# Nanobody substitutions at the interface with D-ribose pyranase

The target is D-ribose pyranase: MLKTGILNPQILSLLSRVRHTNTIVIADRGFPFWSMIETIDISLIDDMPKVLDVLRAIREQSIFGKAWMAQEFLENNSQTIVDSFATAFERISLAHEPHEQFKKRVPHAIGLIRTGETIQYANIILESA

The starting nanobody, numbered sequentially along its chain: EVQLVESGGGLVQPGGSLRLSCAASGRTSSVLSMAWYRQAPGKGRELVAGITYNGYTGYADSVKGRFTISRDNAKNTLYLQMNSLRPEDTAVYYCVATPNTYPQLSDWENPENAYWGQGTLVTVSS

Backbone model:
């Protein structure tokens, strides 16, 4: 058994393949299905796991330089939620853009991890440093 | 929509100090990073200093050690303490805010979805 970090073998396999400029997606429960990319669905029930749980776990294993989220995340969620996400990125640069523009990035990702997250528009795209 | 209002500019002698302020209002959930830019007569705008919501800062080399950027998140107010002012610091200083987190100075070269203030004039001359 691994001592620490991520236990899920599909996520470990995805992260091991990540190279400079590759992207991965962490998706909320309702984000569309993208048939052209690997989807690792780890949703169990609502909010289990949460997007930020996954973000924190994969940040400990890989270095990311830039991230995107939808501008609608800022428009549809409380300041408390917005602040918690912004803080979780630490030194990762985070851009907010219209959800339709955000979705155009998804087919270029090498994989997507689906969670049970119920926060609206809580999807994250991460780019490897 | 975010509105930014700068204040604190004025005339000061070389070696003097000024403190600039910028009050943000409106949709403040869209104010994650803030910065000061300046534009001298006949020149382009240049980044002076930037700060993220959670306190990461960056400074242009020309102002390191003399200027200090800070923000009060509760008041949605950005500050620039300018010490040891030189004639080449003469410029209109602009407050800038973005819904993006820019923890590194290089992120500010082309700020996206940025809101800009009207500017405040700082004149350093004897």
């Amino acid at each position: 058994m691994l001592k620490t970090g991520i236990l899920n073998p599909q996520i470990l396999s995805l992260l091991s393949r990540v190279r400079h400029t590759n992207t991965i997606v962490i998706a909320d429960r309702g984000f569309p299905f993208w048939s052209m990319i690997e989807t690792i669905d780890i949703s169990l029930i609502d909010d289990m796991p949460k997007v930020l749980d996954v973000l924190r776990a994969i940040r400990e294993q890989s270095i990311f330089g830039k991230a995107w989220m939808a501008q609608e995340f800022l428009e549809n969620n409380s300041q408390t939620i917005v602040d918690s996400f912004a803080t979780a990125f630490e030194r990762i640069s985070l851009a907010h853009e219209p959800h339709e523009q955000f979705k155009k990035r998804v087919p270029h990702a090498i994989g997507l991890i689906r969670t049970g997250e119920t926060i609206q528009y809580a999807n994250i795209i991460l780019e490897s440093a | 929509e975010v509105q930014l209002v700068e204040s604190g500019g004025g005339l000061v002698q070389p070696g003097g100090s000024l403190r600039l302020s910028c009050a943000a209002s409106g949709r403040t959930s869209s104010v994650l990073s803030m910065a000061w830019y300046r534009q001298a007569p006949g020149k382009g705008r240049e980044l002076v200093a930037g700060i993220t919501y959670n306190g990461y800062t960056g400074y242009a080399d020309s102002v390191k050690g003399r200027f200090t950027i800070s923000r009060d998140n509760a008041k949605n107010t950005l500050y620039l303490q300018m010490n040891s002012l030189r004639p080449e610091d003469t410029a209109v200083y602009y407050c800038v805010a973005t819904p993006n987190t820019y923890p590194q100075l290089s992120d500010w070269e082309n700020p996206e979805n940025a809101y800009w203030g009207q500017g405040t004039l700082v004149t350093v001359s004897s």

All structures and binding effects here are model predictions, so experiments might show something different.

## CDR1 and CDR3 against the target's helices and strand

The first design is L32P, replacing a CDR1 leucine that rests against A86 in a target helix. With L32P installed, the nanobody is predicted to be a poorer binder, so the starting design remains the parent sequence, the one on which the next substitution is made. The variant cannot be placed reliably on the target. Proline lacks a backbone NH and restricts the chain, so it may distort the loop.

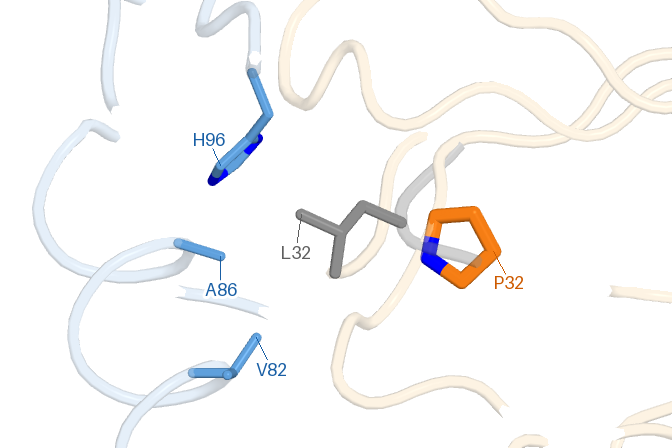
L32P laid onto the earlier pose, with the old side chain in gray, the new one in orange, and target V82, A86 and H96 in blue. In every panel, a dashed line is a polar contact in that particular model; the text goes by what most predictions agree on, which may be fewer bonds.

T101Y changes a CDR3 threonine that hydrogen bonds with the main chain of target L94. The model suggests that this leaves affinity far higher than before, and T101Y joins the parent sequence. The tyrosine keeps the backbone pairing with L94, lies against target A86, F89, E90 and L94, and hydrogen bonds to the E90 backbone. Elsewhere, binder S30 meets target L74 and binder Q104 bonds to the backbone of target R91. The ring probably fills a largely nonpolar space between helix and strand that threonine is too short to occupy.

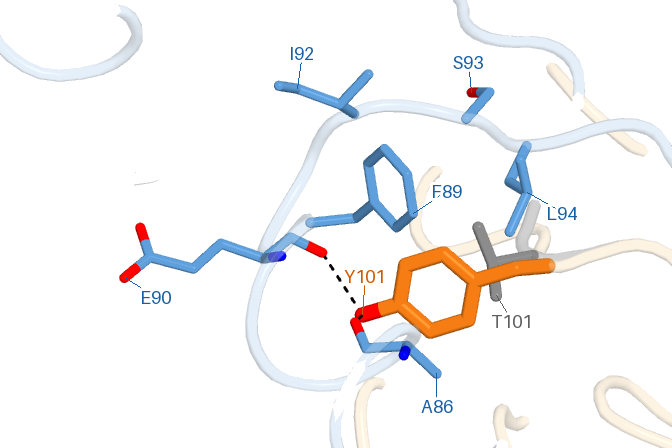
T101Y among target A86, F89, E90, I92, S93 and L94.

Nearby in CDR3, P99F replaces a proline whose backbone hydrogen bonds to target H96. Adding P99F should make predicted binding tighter, and it is carried forward. The bond to H96 gives way to a contact between the phenylalanine and target L74. Covering that leucine with a hydrophobic ring is plausibly worth more than the lost polar contact.

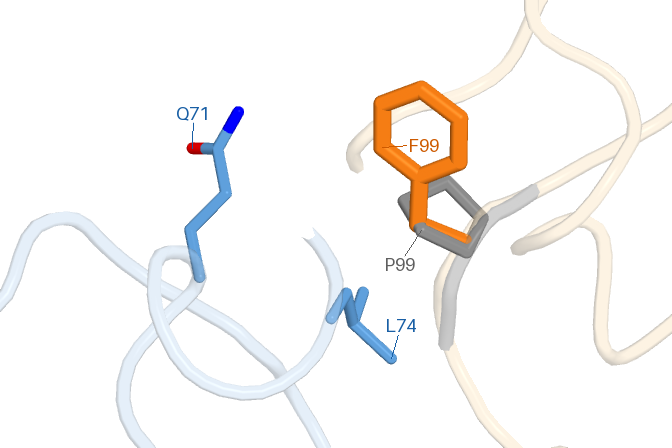
P99F with target Q71 and L74.

S30W puts a tryptophan in CDR1, where the serine also touches target L74. The model estimates that binding is essentially unchanged, and the parent sequence keeps serine. The tryptophan lies against target L74 and E75 and hydrogen bonds to the L74 backbone. These added contacts bring no clear benefit, and the structure does not show why.

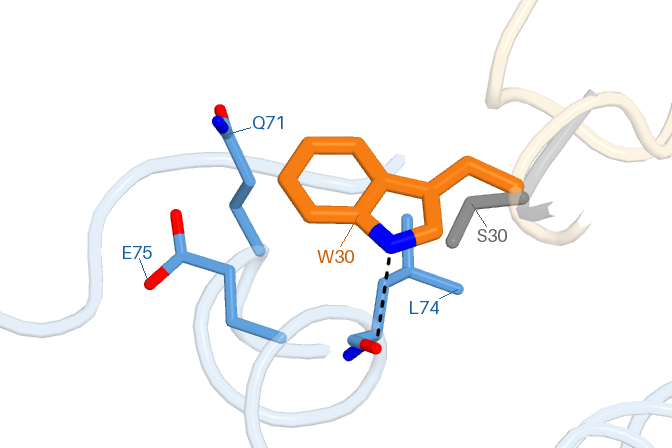
S30W beside target Q71, L74 and E75.

## Around the target's E90 to I92 loop

Y56T shortens a CDR2 tyrosine that lies against target E90 and R91. With threonine present, the binder's hold is expected to loosen greatly, so the tyrosine stays. T56 only grazes R91, and binder Y101 loses its packing against E90. Although glutamate and arginine are charged, both have hydrocarbon stems, which a broad ring probably covers better than a short, branched side chain.

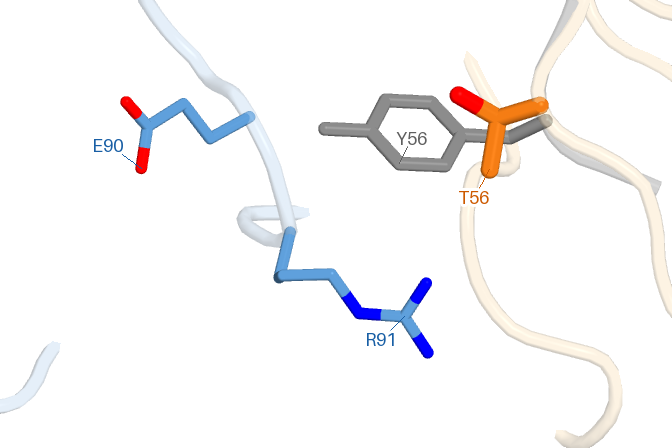
Y56T with target E90 and R91.

D107Q swaps a CDR3 aspartate, hydrogen bonded to target S93, for a longer, neutral residue. With D107Q installed, the design is predicted to be a roughly equivalent binder, and it is not adopted. The glutamine leans on S93 and bonds to the backbone of target R91. Binder P103 gains contact with target E90, while binder N113 loses its bond to the backbone of target H96. The gains and losses may simply cancel.

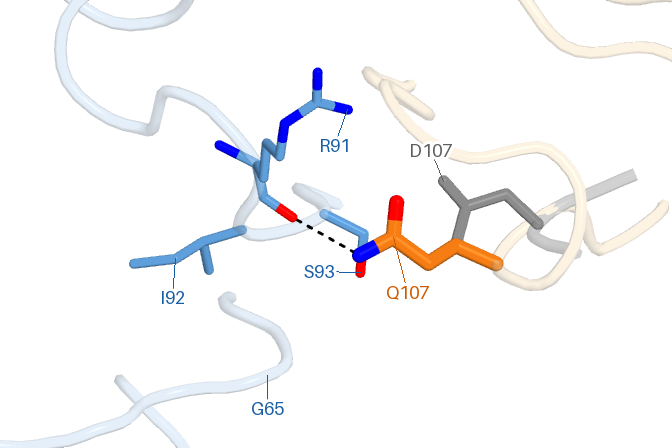
D107Q near target G65, R91, I92 and S93.

Y56R exchanges the ring lying on target E90 and R91 for a long, positive side chain. The model suggests that this leaves affinity lower than before, and the parent sequence is unchanged. Arginine keeps contact with E90 but not R91. Binder P103 picks up E90, and binder D107 touches target S93 without its hydrogen bond. Arginine's length and charge may suit E90, softening the loss relative to threonine, while making it a poor neighbor for R91.

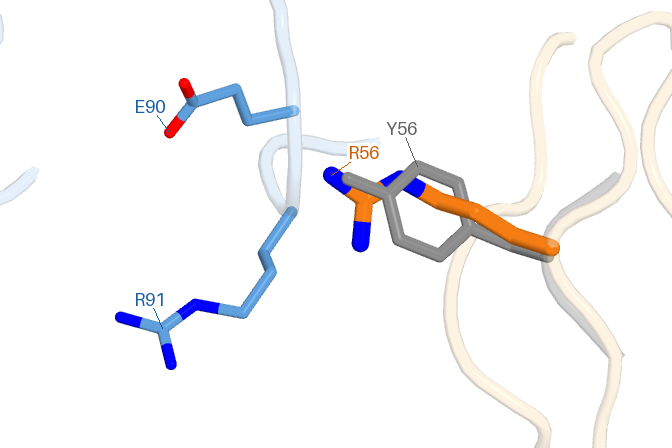
Y56R beside target E90 and R91.

Y101R replaces the CDR3 tyrosine nestled among target A86, F89, E90 and L94. Adding it is expected to make binding much weaker, so Y101 is retained. The model finds no dependable arrangement for this complex, leaving no new contacts to interpret. One possibility is that a flexible, charged side chain is costly to bury in such nonpolar surroundings.

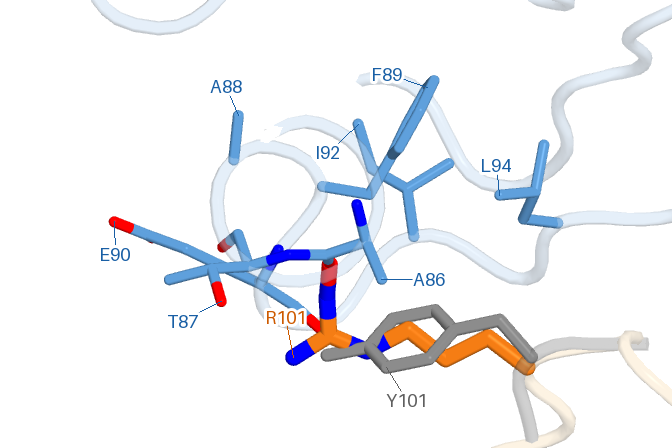
Y101R with target residues including A86, F89, E90, I92 and L94.

Y56A trims the side chain that covers target E90 and R91 to a methyl group. The model estimates that this sharply diminishes binding, and the design is set aside. Alanine makes no lasting contact with the target, and binder D107 loses its bond to target S93. Binder P103 and Q104 gain packing against E90 and R91 respectively, but apparently cannot make up for the missing ring.

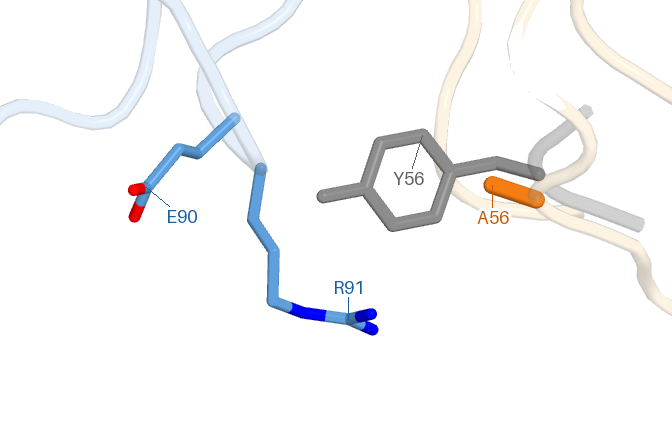
Y56A with target E90 and R91.

Y101N puts a small amide where tyrosine spans target A86, F89, E90 and L94. With asparagine there, the modelled hold on the target loosens greatly, and the parent sequence keeps Y101. Asparagine still pairs with and touches L94, and it bonds to the backbones of target E90 and I92. Binder S29 and F99 gain hydrogen bonds to target Q79 and H96 respectively, and binder N54 meets target T87. Packing against A86, F89 and E90 is gone, however, which suggests that polar contacts cannot stand in for the ring's buried surface.

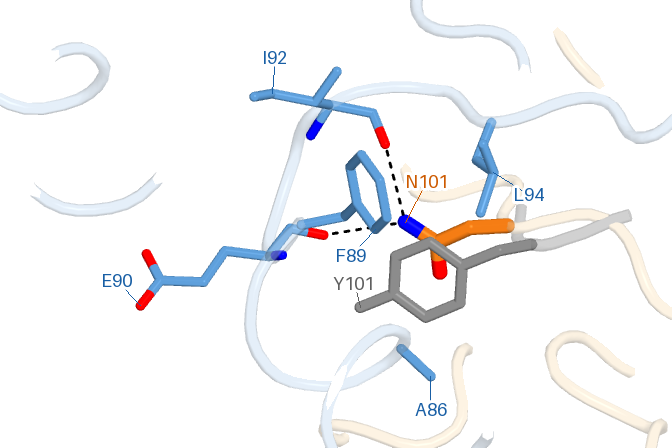
Y101N among target A86, F89, E90, I92 and L94.

## CDR2 and CDR1 along the helix and loop

Y53S changes a CDR2 tyrosine that both touches and hydrogen bonds to D83 on the target helix. With Y53S installed, the nanobody is predicted to be a better binder, and the substitution enters the parent sequence. Serine makes only glancing contact with D83, while binder Y101 now also reaches target I92. The local contacts do not explain the gain, though removing bulk here may let CDR3 settle more snugly.

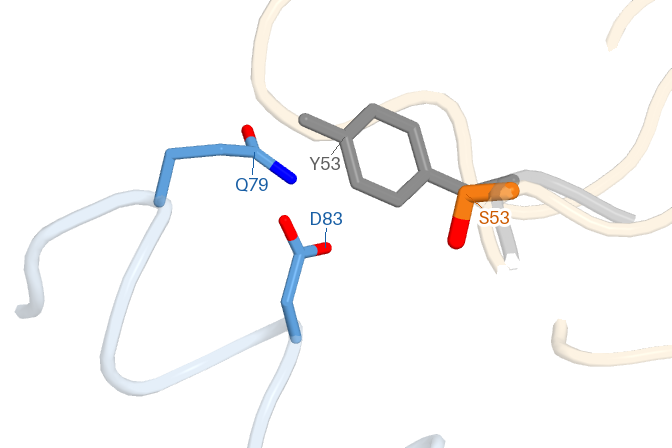
Y53S near target Q79 and D83.

G58N adds a side chain at a CDR2 position with no consistent target contact. The model suggests that affinity stays about where it was, so glycine remains. The asparagine just brushes target R91, probably too lightly to matter.

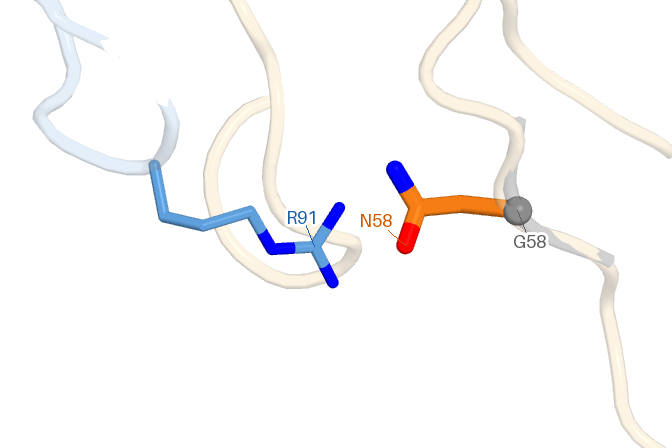
G58N with target R91.

Y56D places a short acid where the tyrosine rests on target E90 and R91. Adding Y56D should make computed binding far weaker, and it is not kept. The aspartate has no stable contact with the target. Binder P103 and D107 lose their hydrogen bonds to target R91 and S93 respectively, although P103 gains contact with E90 and binder Q104 gains a bond to R91. Repulsion from E90 may contribute, but the alanine and threonine designs suggest that losing the ring is damaging enough.

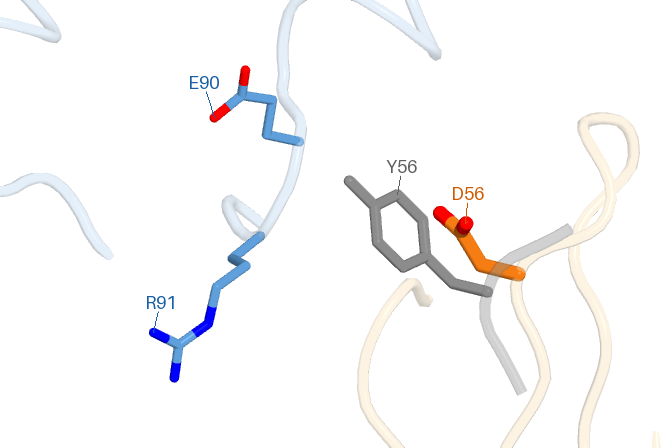
Y56D beside target E90 and R91.

In CDR1, S29F replaces a serine whose backbone hydrogen bonds to target Q79. The model estimates that this diminishes binding, so S29 stays. The phenylalanine finds no steady partner. Binder S30 now bonds to Q79, binder V31 takes over from L32 against target V82, and binder N113 loses its bond to the backbone of target H96. CDR1 seems to shift to accommodate a ring that adds nothing to the interface.

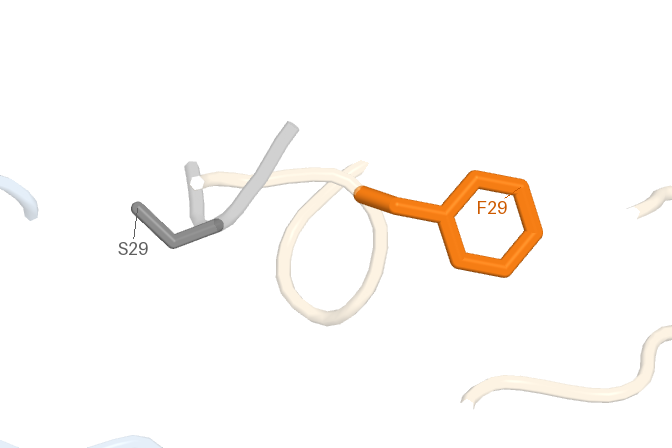
S29F with the old binder laid onto the new pose and no target residue close enough to draw.

## CDR3 and CDR2 at the loop and strand

Y101D replaces the tyrosine that now contacts target A86, F89, E90, I92 and L94 and bonds to the backbones of A86, E90 and L94. With aspartate present, the binder's hold is expected to loosen severely, and the parent sequence is unchanged. Only the backbone pairing with L94 survives at this position. Binder N54 and F99 gain hydrogen bonds to target A86 and H96 respectively, while binder L32 leaves target V82. As with asparagine, the space is probably left unfilled, here with a charge added.

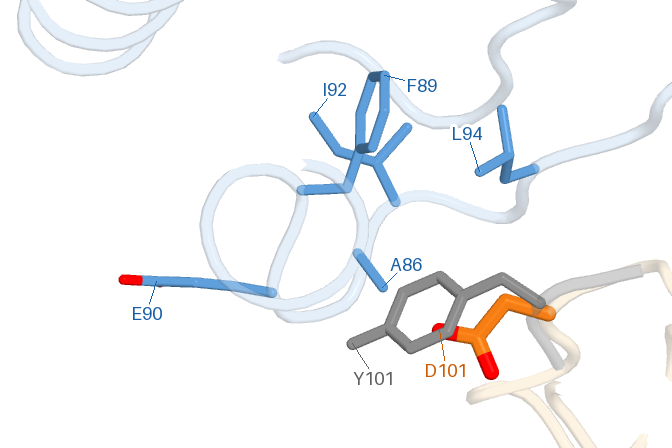
Y101D among target A86, F89, E90, I92 and L94.

Y56E puts a longer acid in place of the ring against target E90 and R91. With Y56E installed, the design is predicted to be a far poorer binder, and tyrosine is retained. Glutamate scarcely reaches R91, and binder Y101 and P103 both lose contact with target I92. Length alone seems insufficient, and the milder loss with arginine fits a site that tolerates positive charge better than negative.

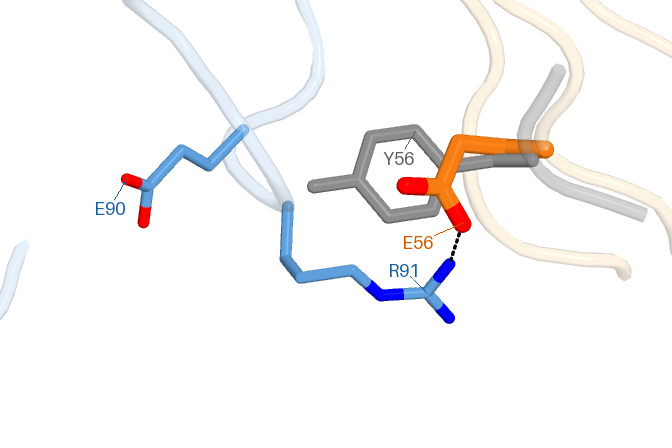
Y56E with target E90 and R91.

P103Y changes a CDR3 proline that sits against target R91, I92 and S93 and hydrogen bonds to R91 through its own backbone. The model suggests that this leaves affinity far lower than before, so the proline stays. No trustworthy bound arrangement emerges. Proline may hold CDR3 in a shape that fits the target loop, or tyrosine may simply be too large here.

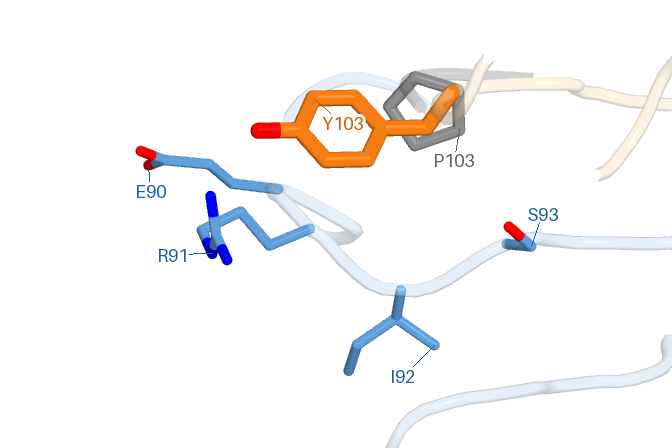
P103Y near target E90, R91, I92 and S93.

## The whole interface

The best design carries Y53S/P99F/T101Y and is predicted to bind far better than the start, with a confidently modelled interface.

Its sequence is: EVQLVESGGGLVQPGGSLRLSCAASGRTSSVLSMAWYRQAPGKGRELVAGITSNGYTGYADSVKGRFTISRDNAKNTLYLQMNSLRPEDTAVYYCVATFNYYPQLSDWENPENAYWGQGTLVTVSS

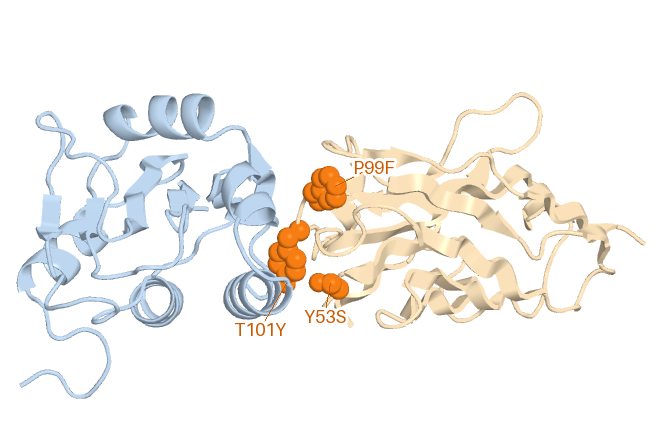
The final complex, with the target in pale blue, the binder in pale orange and the side chains of Y53S/P99F/T101Y as orange spheres.

The predictions favor a binder that grips the target's E90 to I92 loop and the helix and strand on either side. Binder position 101 does best with tyrosine, which combines nonpolar packing with hydrogen bonds to the target's main chain. Position 56 also favors tyrosine, lying across target E90 and R91. The smaller or charged residues tried at either position all fare worse.

Around that core, the predictions favor proline at binder position 103, a hydrophobic ring at 99 against target L74, and a small serine over tyrosine at 53. They argue against proline at binder position 32 and bulky aromatics at 29 or 103, and are indifferent to the substitutions tried at 30, 58 and 107. Extra hydrogen bonds alone are a poor guide on this target, where predicted binding seems to depend more on keeping the aromatic rings well seated.